# Mutating a nanobody against a ubiquitin-like domain-containing protein

Our target is a ubiquitin-like domain-containing protein from asterids.

Target sequence, possibly a single domain of the protein: MVRIHVKHGGGSDGDGEFLYDTETSSTIDEIAKDIIEIANLQSKIQCFAVEFESHLSKLQGDPKVMSLVRALSEATSYASKDQVIHNKPLSLYVLRNHTRNIEKEYLVTHSVMGLSSSNLQQFLSDLQILEENTVQLLWAGKELTRGKKLCDFIGRNEKTKIVIRLQSPIPPPASLTGGEKC

Starting nanobody, numbered sequentially along the chain: QVQLVESGGGSVQAGGSLRLSCAASGNVPFLQAMGWFRQGPGKEREGVASIIIVNGDTYYTDSVKGRFTISQDNAKNTIYLQMNSLKPEDTAMYFCAGLGISGWSRRNEEGYAYWGRGTQVTVSS

Co-folded model of the target and the binder:
């Protein structure tokens, strides 16, 4: 298994990173699909936590609020860049489950927070996501092009470790990714 | 809000041991992790050790690995730092810190929203 260290986000402070395991025989298309979705789910979890923390801290003691707090805490502890420190790749399946659980708990809790279900839809529509068809995968300044296999670039040594940076041709908005906000 | 209260600091000879405690109160469910930072004389504050509350996963800075052990007692909302084989360079003010639910890394003080007042550890040669 080739271990890929994926980096994404603003780039100035390493805001988003994770590990991804694949094979040298995998296509760039398969790899891109997985790592872009992982990156988007990682960013979404962080954005939920940043956006909701102040609302939730005002409502301590409400059981519905505490359920959403637990869901966010479990998701952020899993999805944080501590996984890179511990040499553990992120699972797309686990990330999807965390995201789904947060959204489910939000639907139960939003009225207590003074928010509507439409506030979630507006928040999600404002969230900057990486578009699968336009995002570049950069390895050592070189684009890994769709339609080819990973081994076409790095060879067939399954013990290879590489860094890939995800880069969008559209500049990211300054809205939600500075400091504590996405 | 969360309040953090440290105890267990003091003076000890090089090679000795100390155990620090930090009790959390208030909105404890808003803590994703707890940890210890330290600030030596004329130095910037640095991370020492941390623990994820929900699963007990630990992190240590390299200079304390094998000598320091972080642990938790969730029934008491308390973490501990067992410090063995102490060296003069371990002399610092030790701060308990709490990582909020929006925190993204345990290593750096960024994201740590809650801080204790600190407890002094002095190691004489």
């Amino acid at each position: 298994m080739v271990r890929i260290h994926v980096k994404h986000g603003g780039g100035s402070d390493g805001d988003g990173e994770f590990l991804y395991d694949t094979e040298t025989s995998s296509t760039i298309d398969e790899i891109a699909k997985d790592i872009i979705e992982i990156a988007n789910l990682q960013s979404k979890i962080q954005c939920f936590a940043v956006e909701f923390e102040s609302h939730l801290s005002k409502l301590q003691g409400d059981p519905k609020v505490m359920s959403l707090v637990r869901a966010l805490s479990e998701a952020t502890s899993y999805a944080s860049k501590d996984q890179v420190i511990h040499n553990k790749p992120l699972s797309l399946y686990v990330l999807r489950n965390h995201t789904r659980n947060i959204e489910k708990e939000y639907l139960v809790t939003h009225s207590v927070m003074g928010l509507s279900s439409s506030n979630l839809q507006q928040f999600l529509s404002d969230l900057q996501i990486l578009e699968e068809n336009t995002v570049q995968l950069l390895w050592a300044g070189k684009e890994l092009t769709r339609g080819k296999k990973l081994c076409d670039f790095i060879g067939r040594n399954e013990k290879t470790k590489i860094v890939i940076r995800l880069q969008s041709p559209i500049p990211p908005p300054a809205s939600l990714t500075g400091g504590e906000k996405c | 809000q969360v309040q953090l209260v440290e105890s267990g600091g003091g003076s000890v000879q090089a090679g000795g041991s100390l155990r620090l405690s930090c009790a959390a109160s208030g909105n404890v469910p808003f803590l994703q992790a707890m940890g210890w930072f330290r600030q030596g004389p004329g130095k910037e504050r640095e991370g020492v050790a941390s623990i994820i509350i929900v699963n007990g996963d630990t992190y240590y800075t390299d200079s304390v690995k094998g000598r320091f052990t972080i642990s938790q007692d969730n029934a008491k909302n308390t973490i501990y730092l067992q410090m063995n084989s102490l060296k003069p360079e371990d002399t610092a003010m030790y701060f308990c810190a709490g990582l909020g639910i929006s925190g993204w890394s345990r290593r750096n003080e960024e994201g740590y929203a809650y801080w204790g007042r600190g407890t002094q550890v002095t190691v004489s040669s």

Every structure and every verdict on binding here comes from computation, and none from measurement.

## F30L, W104Q and R107F

We begin with three mutations. In the binder's CDR1, F30 lies against the target's L56, S57, M66 and V69. In CDR3, W104 spreads across target residues Q42, I45, Q46, T76 and A79 through K81, while R107 rests on the target's I85.

Predicted binding under these mutations is improved, and this mutant becomes the current lead. L30 keeps L56 and S57, F107 just brushes D82, and Q104 hydrogen bonds to Q46 and, through backbone, to S80. The binder's S102 and S105 gain hydrogen bonds to the target's Q46 and D82. Polar pairing may suit this patch better than bulk, though we cannot yet credit any one mutation.

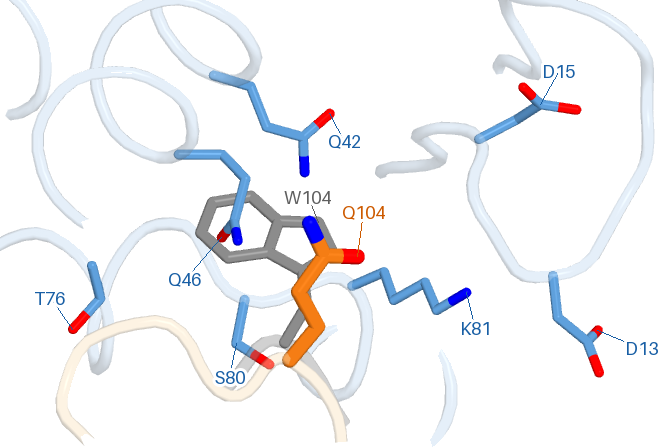
W104Q near the target's Q46, S80 and K81, with the old side chain gray, the new one orange and target residues blue. Throughout, dashed lines are the polar contacts of just the one model drawn; some don't hold up in repeat predictions, and the text doesn't count them.

## P29V and S102N

The binder's P29, in CDR1, touches the target's M66. S102, in CDR3, sits against A49 and V50 on a target helix and hydrogen bonds to Q46 and E53.

The prediction classes this mutant as affinity-reducing, so we keep the current lead. V29 still reaches M66 and N102 retains most of serine's contacts, but positions 101 and 102 both lose backbone hydrogen bonds to E53. The larger asparagine may displace the loop, although valine could also contribute.

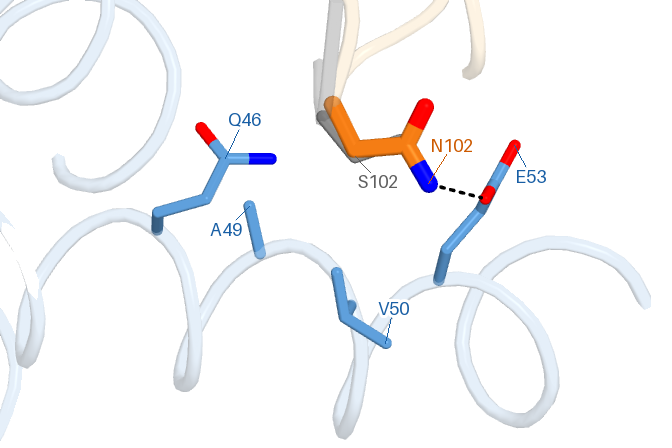
S102N beside the target's Q46, A49, V50 and E53.

## Q104W

Now we put tryptophan back on its own, replacing the CDR3 glutamine that bonds to the target's Q46 and S80.

Q104W renders the binder less potent in the model, and we drop it. The ring contacts the target's Q42, Q46 and K81, but both hydrogen bonds disappear. This isolates one of our opening mutations and suggests that polar pairing is worth more here than a broad aromatic surface.

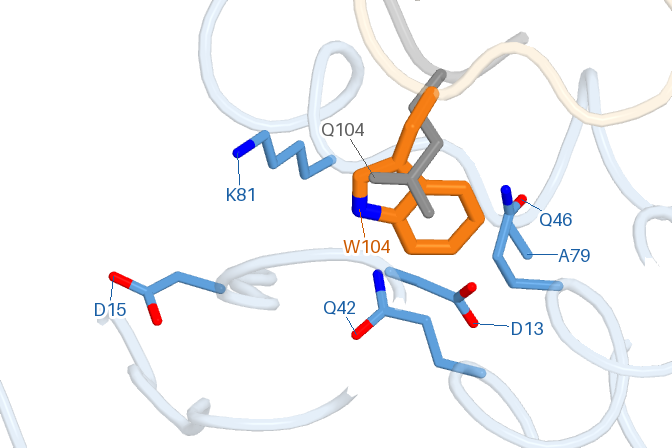
Q104W among the target's Q42, Q46, A79 and K81.

## I101K

The binder's I101, in CDR3, nestles against the target's E53 and L72 and makes backbone hydrogen bonds to E53 and T76.

Predicted binding under I101K is severely impaired, and the current lead stands. The model cannot place this mutant reliably. You might expect lysine to pair with E53, but the site lies between helices and next to a leucine, where burying a charge is probably costly.

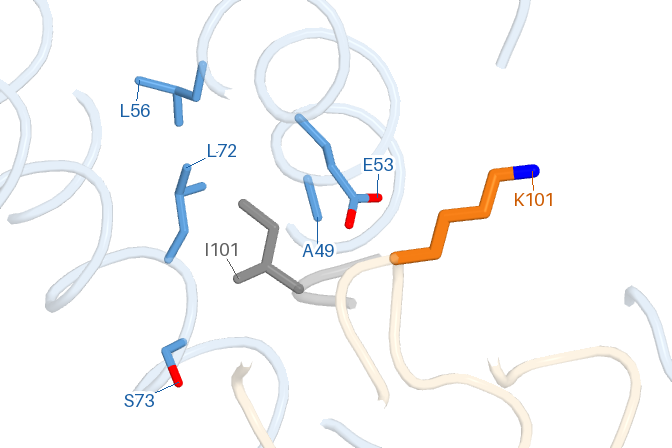
I101K overlaid on the earlier design's pose, near the target's E53, L56 and L72.

## I52R and S102R

Here we introduce two arginines. The binder's I52, in CDR2, only grazes the target's S77, while S102 fits closely against the helix carrying Q46, A49, V50 and E53.

This mutant is classed as strongly affinity-reducing in the prediction, and we discard it. There is no trustworthy pose to inspect. Arginine probably overfills the space that serine occupies, but we cannot separate that from the change at 52.

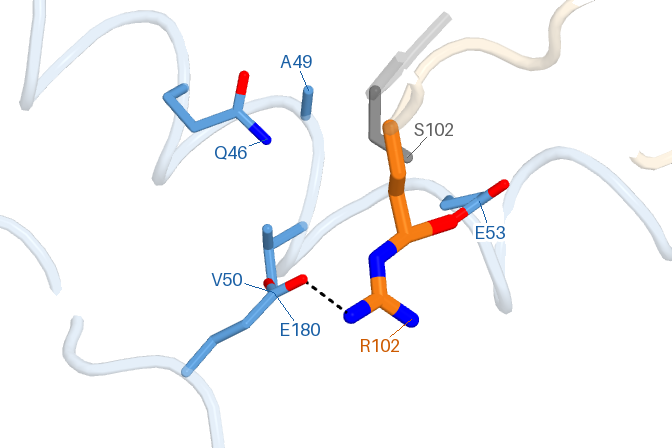
S102R with the target's Q46, A49, V50 and E53.

## L30F, R106A and F107R

The binder's L30 touches the target's L56 and S57. In CDR3, R106 forms a salt bridge with the target's D82 and hydrogen bonds to S77 and S80, while F107 skims D82.

These mutations leave the binder neither more nor less potent, as predicted, so the current lead stays. F30 regains M66 and V69, R107 returns to I85, and A106 keeps only a backbone hydrogen bond to D82. Either the salt bridge matters little, or gains elsewhere offset its loss.

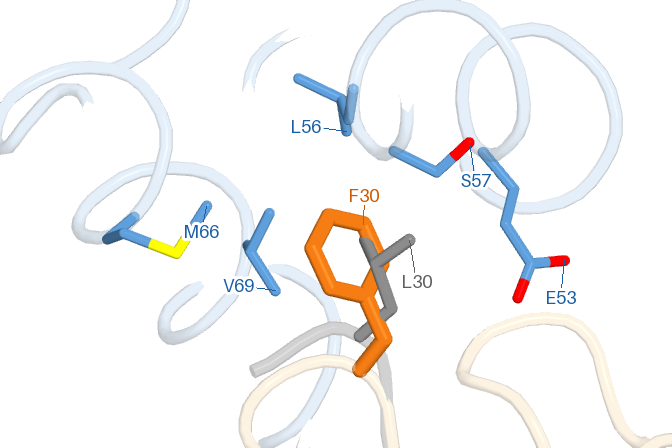
L30F next to the target's L56, S57, M66 and V69.

## Q32Y, Y59Q and Q104E

This mutant touches all three binder loops. Q32 in CDR1 hydrogen bonds to the target's T76, Y59 in CDR2 leans on the target's H86, and Q104 pairs with the target's Q46.

Modelled binding is impaired, and we keep none of these mutations. The pose shifts: Y32 bonds to the target's S80 and D82, Q59 finds no stable partner, and E104 comes close to the target's D13. Repulsion between those two acids is a plausible cause, though the other mutations may share the blame.

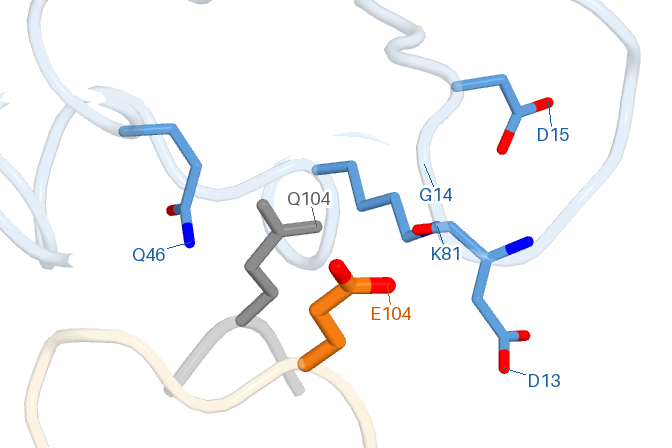
Q104E near the target's D13, D15, Q46 and K81.

## P29R and I101L

The binder's P29 rests on the target's M66, and I101 sits against the target's E53 and L72.

The computed classification is affinity-reducing, so the current lead is unchanged. No dependable pose emerges, and contacts cannot explain the result. Arginine brings charge to a hydrophobic contact and leucine moves a branch point; from this mutant alone, either could be responsible.

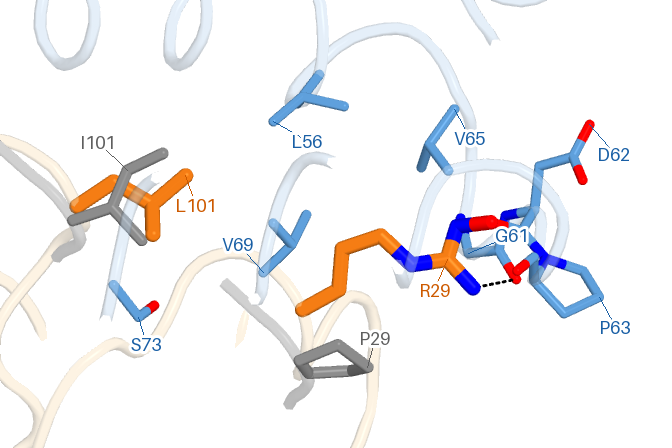
I101L and P29R with target residues including L56, G61, V69 and S73.

## V54H and F107I

The binder's V54, in CDR2, contacts the target's R70 and E74. F107, in CDR3, makes only glancing contact with the target's D82.

The pair renders the binder more potent in the prediction and gives us a new current lead. H54 stays against E74 and adds a hydrogen bond to the target's S77, while I107 settles against D82 and I85. Both look like better matches, one polar and one aliphatic, but neither is tested alone. Notice that the gain comes even as the binder's R106 loses its salt bridge.

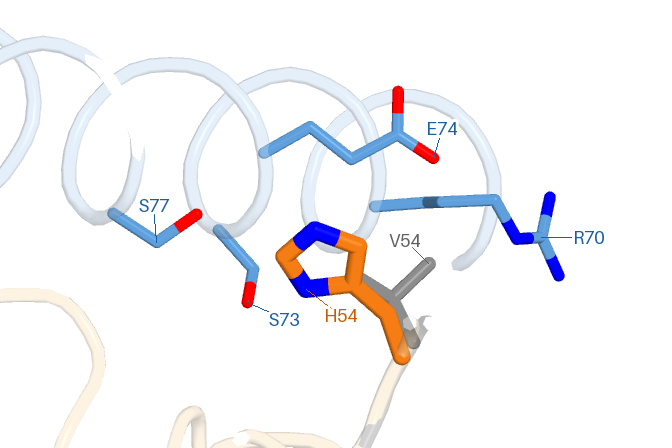
V54H alongside the target's R70, S73, E74 and S77.

## I101L

Next we take I101L by itself. In the current lead, this isoleucine touches the target's E53, L72 and S73, with backbone hydrogen bonds to E53 and T76.

Predicted binding under I101L is improved, and we carry it forward. Leucine gives up the T76 bond but reaches the target's V69 as well. Branching farther from the backbone apparently fits this hydrophobic site better. That points to P29R as the trouble in the earlier pair, although the background has since changed.

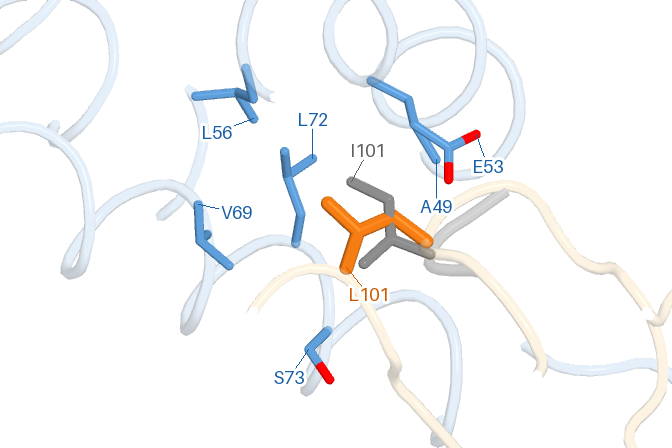
I101L among the target's E53, L56, V69, L72 and S73.

## L30I

We now swap the same isomers the other way in CDR1, where the binder's L30 lies against the target's L56, S57 and V69.

This mutant is predicted to be affinity-reducing, so leucine stays. I30 loses that patch and merely brushes the target's E53. The atoms are the same, but branching next to the backbone seems to leave them poorly placed to reach the surface.

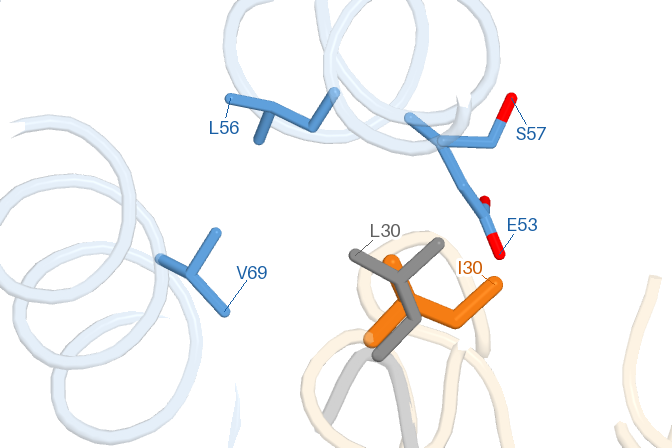
L30I beside the target's E53, L56, S57 and V69.

## S102E

We return to the binder's S102, which sits against the target's A49 and V50 and bonds to Q46 and E53.

S102E renders the binder far less potent in the model, and we set it aside. No reliable pose is found. Glutamate would probably crowd the helix and bring a negative charge up to E53. Mutants carrying asparagine and arginine also fell behind, so size is the likely common thread.

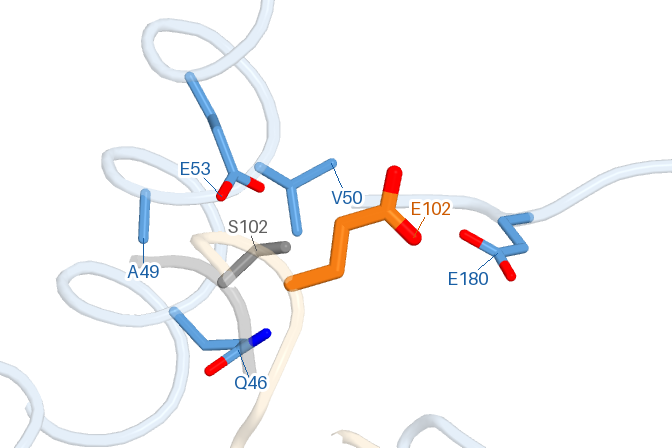
S102E superimposed on the earlier design's pose, with the target's Q46, A49, V50 and E53.

## G100R, S105Y and I107R

All three mutations lie in the binder's CDR3. G100 grazes the target's E53, S105 hydrogen bonds to the target's D82, and I107 contacts both D82 and I85.

Computed binding is impaired, and the current lead holds. R100 lies against E53, and Y105 trades the D82 bond for one to the target's E17 while touching K81, D82 and I85. R107 only skims the target's H86, and the binder's R106 regains its salt bridge. With so much gained, the contacts do not readily explain the decline.

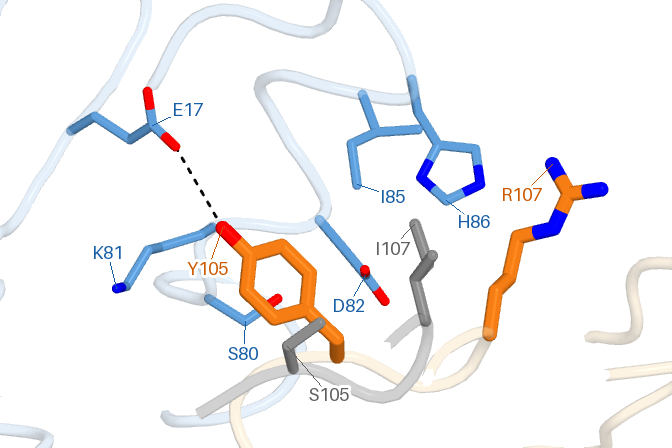
S105Y and I107R near the target's E17, K81, D82, I85 and H86.

## L30F and R106F

The binder's L30 covers the target's L56, S57 and V69. R106 hydrogen bonds to the target's H86 and, through backbone, to D82.

The prediction classes this mutant as strongly affinity-reducing, and we leave it behind. F30 touches the same residues as leucine. F106 loses the H86 bond and lies against the target's S77, S80 and D82, and the binder's I107 loses contact with D82. Since phenylalanine at 30 appeared in a neutral mutant, suspicion falls on the ring at 106, set among polar groups.

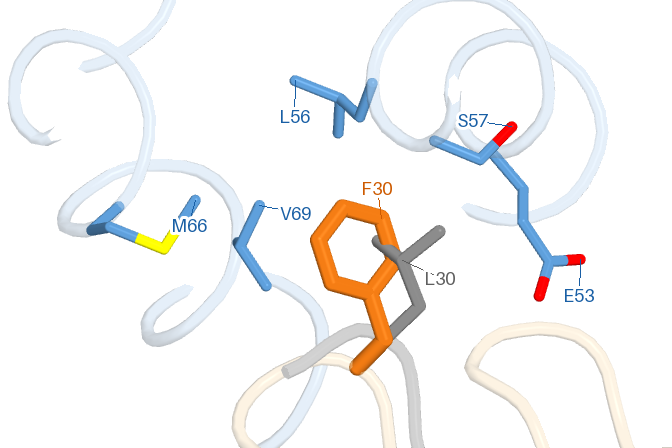
L30F with the target's L56, S57, M66 and V69.

## L30T

Here threonine replaces the CDR1 leucine that meets the target's L56, S57 and V69.

L30T is expected to render the binder less potent, so we again keep leucine. T30 makes only faint contact with the same patch. Like isoleucine, it branches beside the backbone, and it is shorter and more polar too. This position seems to need hydrophobic reach.

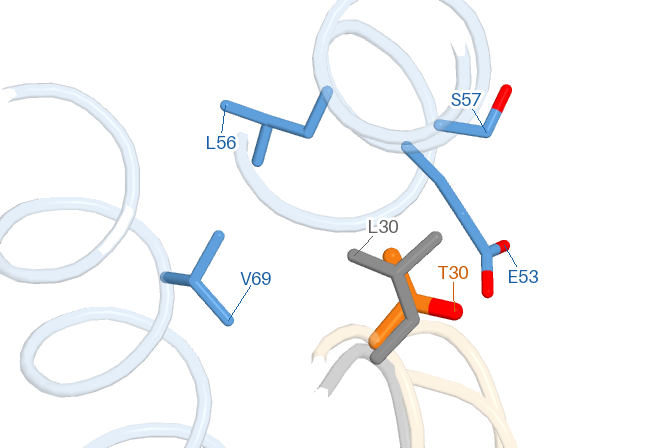
L30T facing the target's L56, S57 and V69.

## P29F and R106A

The binder's P29 touches only the target's M66, and R106 bonds to the target's D82 and H86.

Predicted binding under these mutations is improved, and this mutant becomes the current lead. F29 spans the target's L56, G61 and M66. A106 gives up H86 but keeps the backbone bond to D82, and the binder's I107 adds another. The ring plausibly covers hydrophobic surface that proline and valine miss, while alanine may let CDR3 settle closer. We cannot divide the credit.

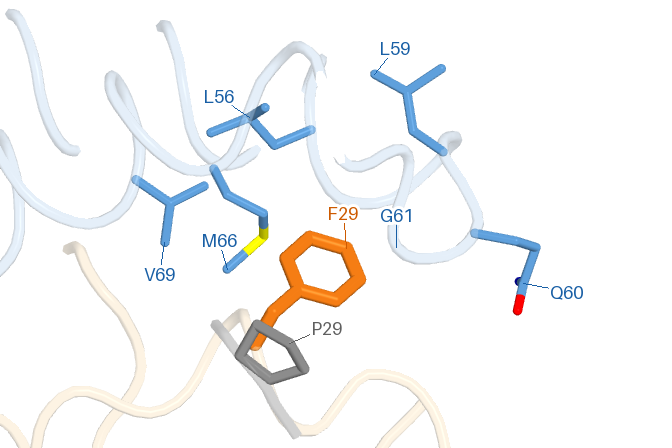
P29F near the target's L56, Q60, G61 and M66.

## L101P and Q104F

In the binder's CDR3, L101 contacts the target's E53 and V69, with a backbone hydrogen bond to E53. Q104 lies against the target's Q46 and makes a backbone bond to S80.

The computed classification is strongly affinity-reducing, and the current lead remains. The model offers no credible pose. Proline removes a backbone hydrogen-bond donor and constrains the loop, while phenylalanine puts a ring where tryptophan was already disfavored. Either could account for the loss.

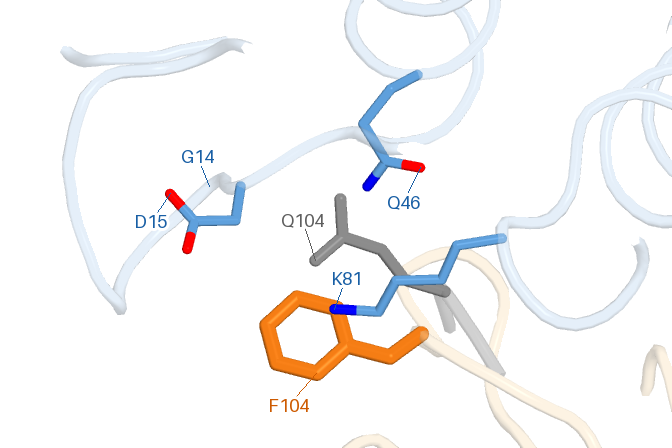
Q104F laid over the earlier design's pose, near the target's G14, D15, Q46 and K81.

## What this target asks of a binder

Our best design overall is the P29F and R106A mutant, which also carries F30L, V54H, I101L, W104Q and R107I. Its predicted binding is far better than the starting nanobody's, and its interface is modelled with confidence.

Final sequence: QVQLVESGGGSVQAGGSLRLSCAASGNVFLLQAMGWFRQGPGKEREGVASIIIHNGDTYYTDSVKGRFTISQDNAKNTIYLQMNSLKPEDTAMYFCAGLGLSGQSAINEEGYAYWGRGTQVTVSS

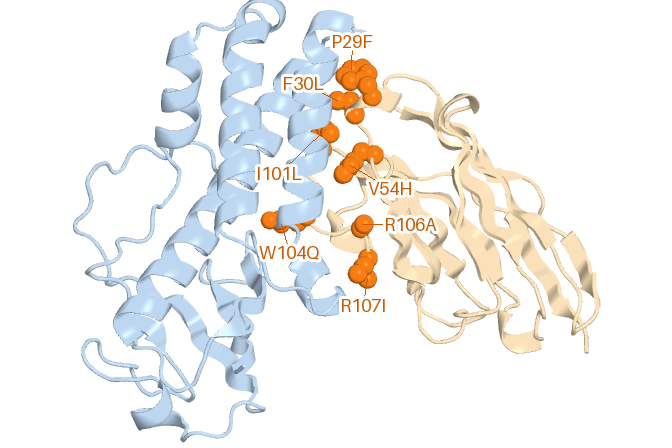
The final complex, with the target pale blue, the binder pale orange and side chains that differ from the start shown as orange spheres.

The predictions favor hydrophobic side chains of the right shape on the target's L56, M66 and V69: phenylalanine at binder position 29, and leucine at 30 and 101. They favor a small serine at 102, bonding to the target's Q46 and E53, and a neutral, polar glutamine at 104 beside Q46 and S80.

Around the target's D82, the preferred design uses the binder's S105 and the backbones of A106 and I107, with isoleucine also touching the target's I85 and no salt bridge needed. The binder's Q32 and H54 supply hydrogen bonds to the target's T76 and S77, and its Y59 rests on the target's H86.

On the binder, the clearest things to avoid are isoleucine or threonine at 30, lysine at 101, glutamate at 102 and tryptophan at 104. Combined mutants also caution against arginine at 29, proline at 101, other large residues at 102, glutamate or phenylalanine at 104, and phenylalanine at 106. Across these predictions, matching shape and polarity counts for more than adding bulk or charge.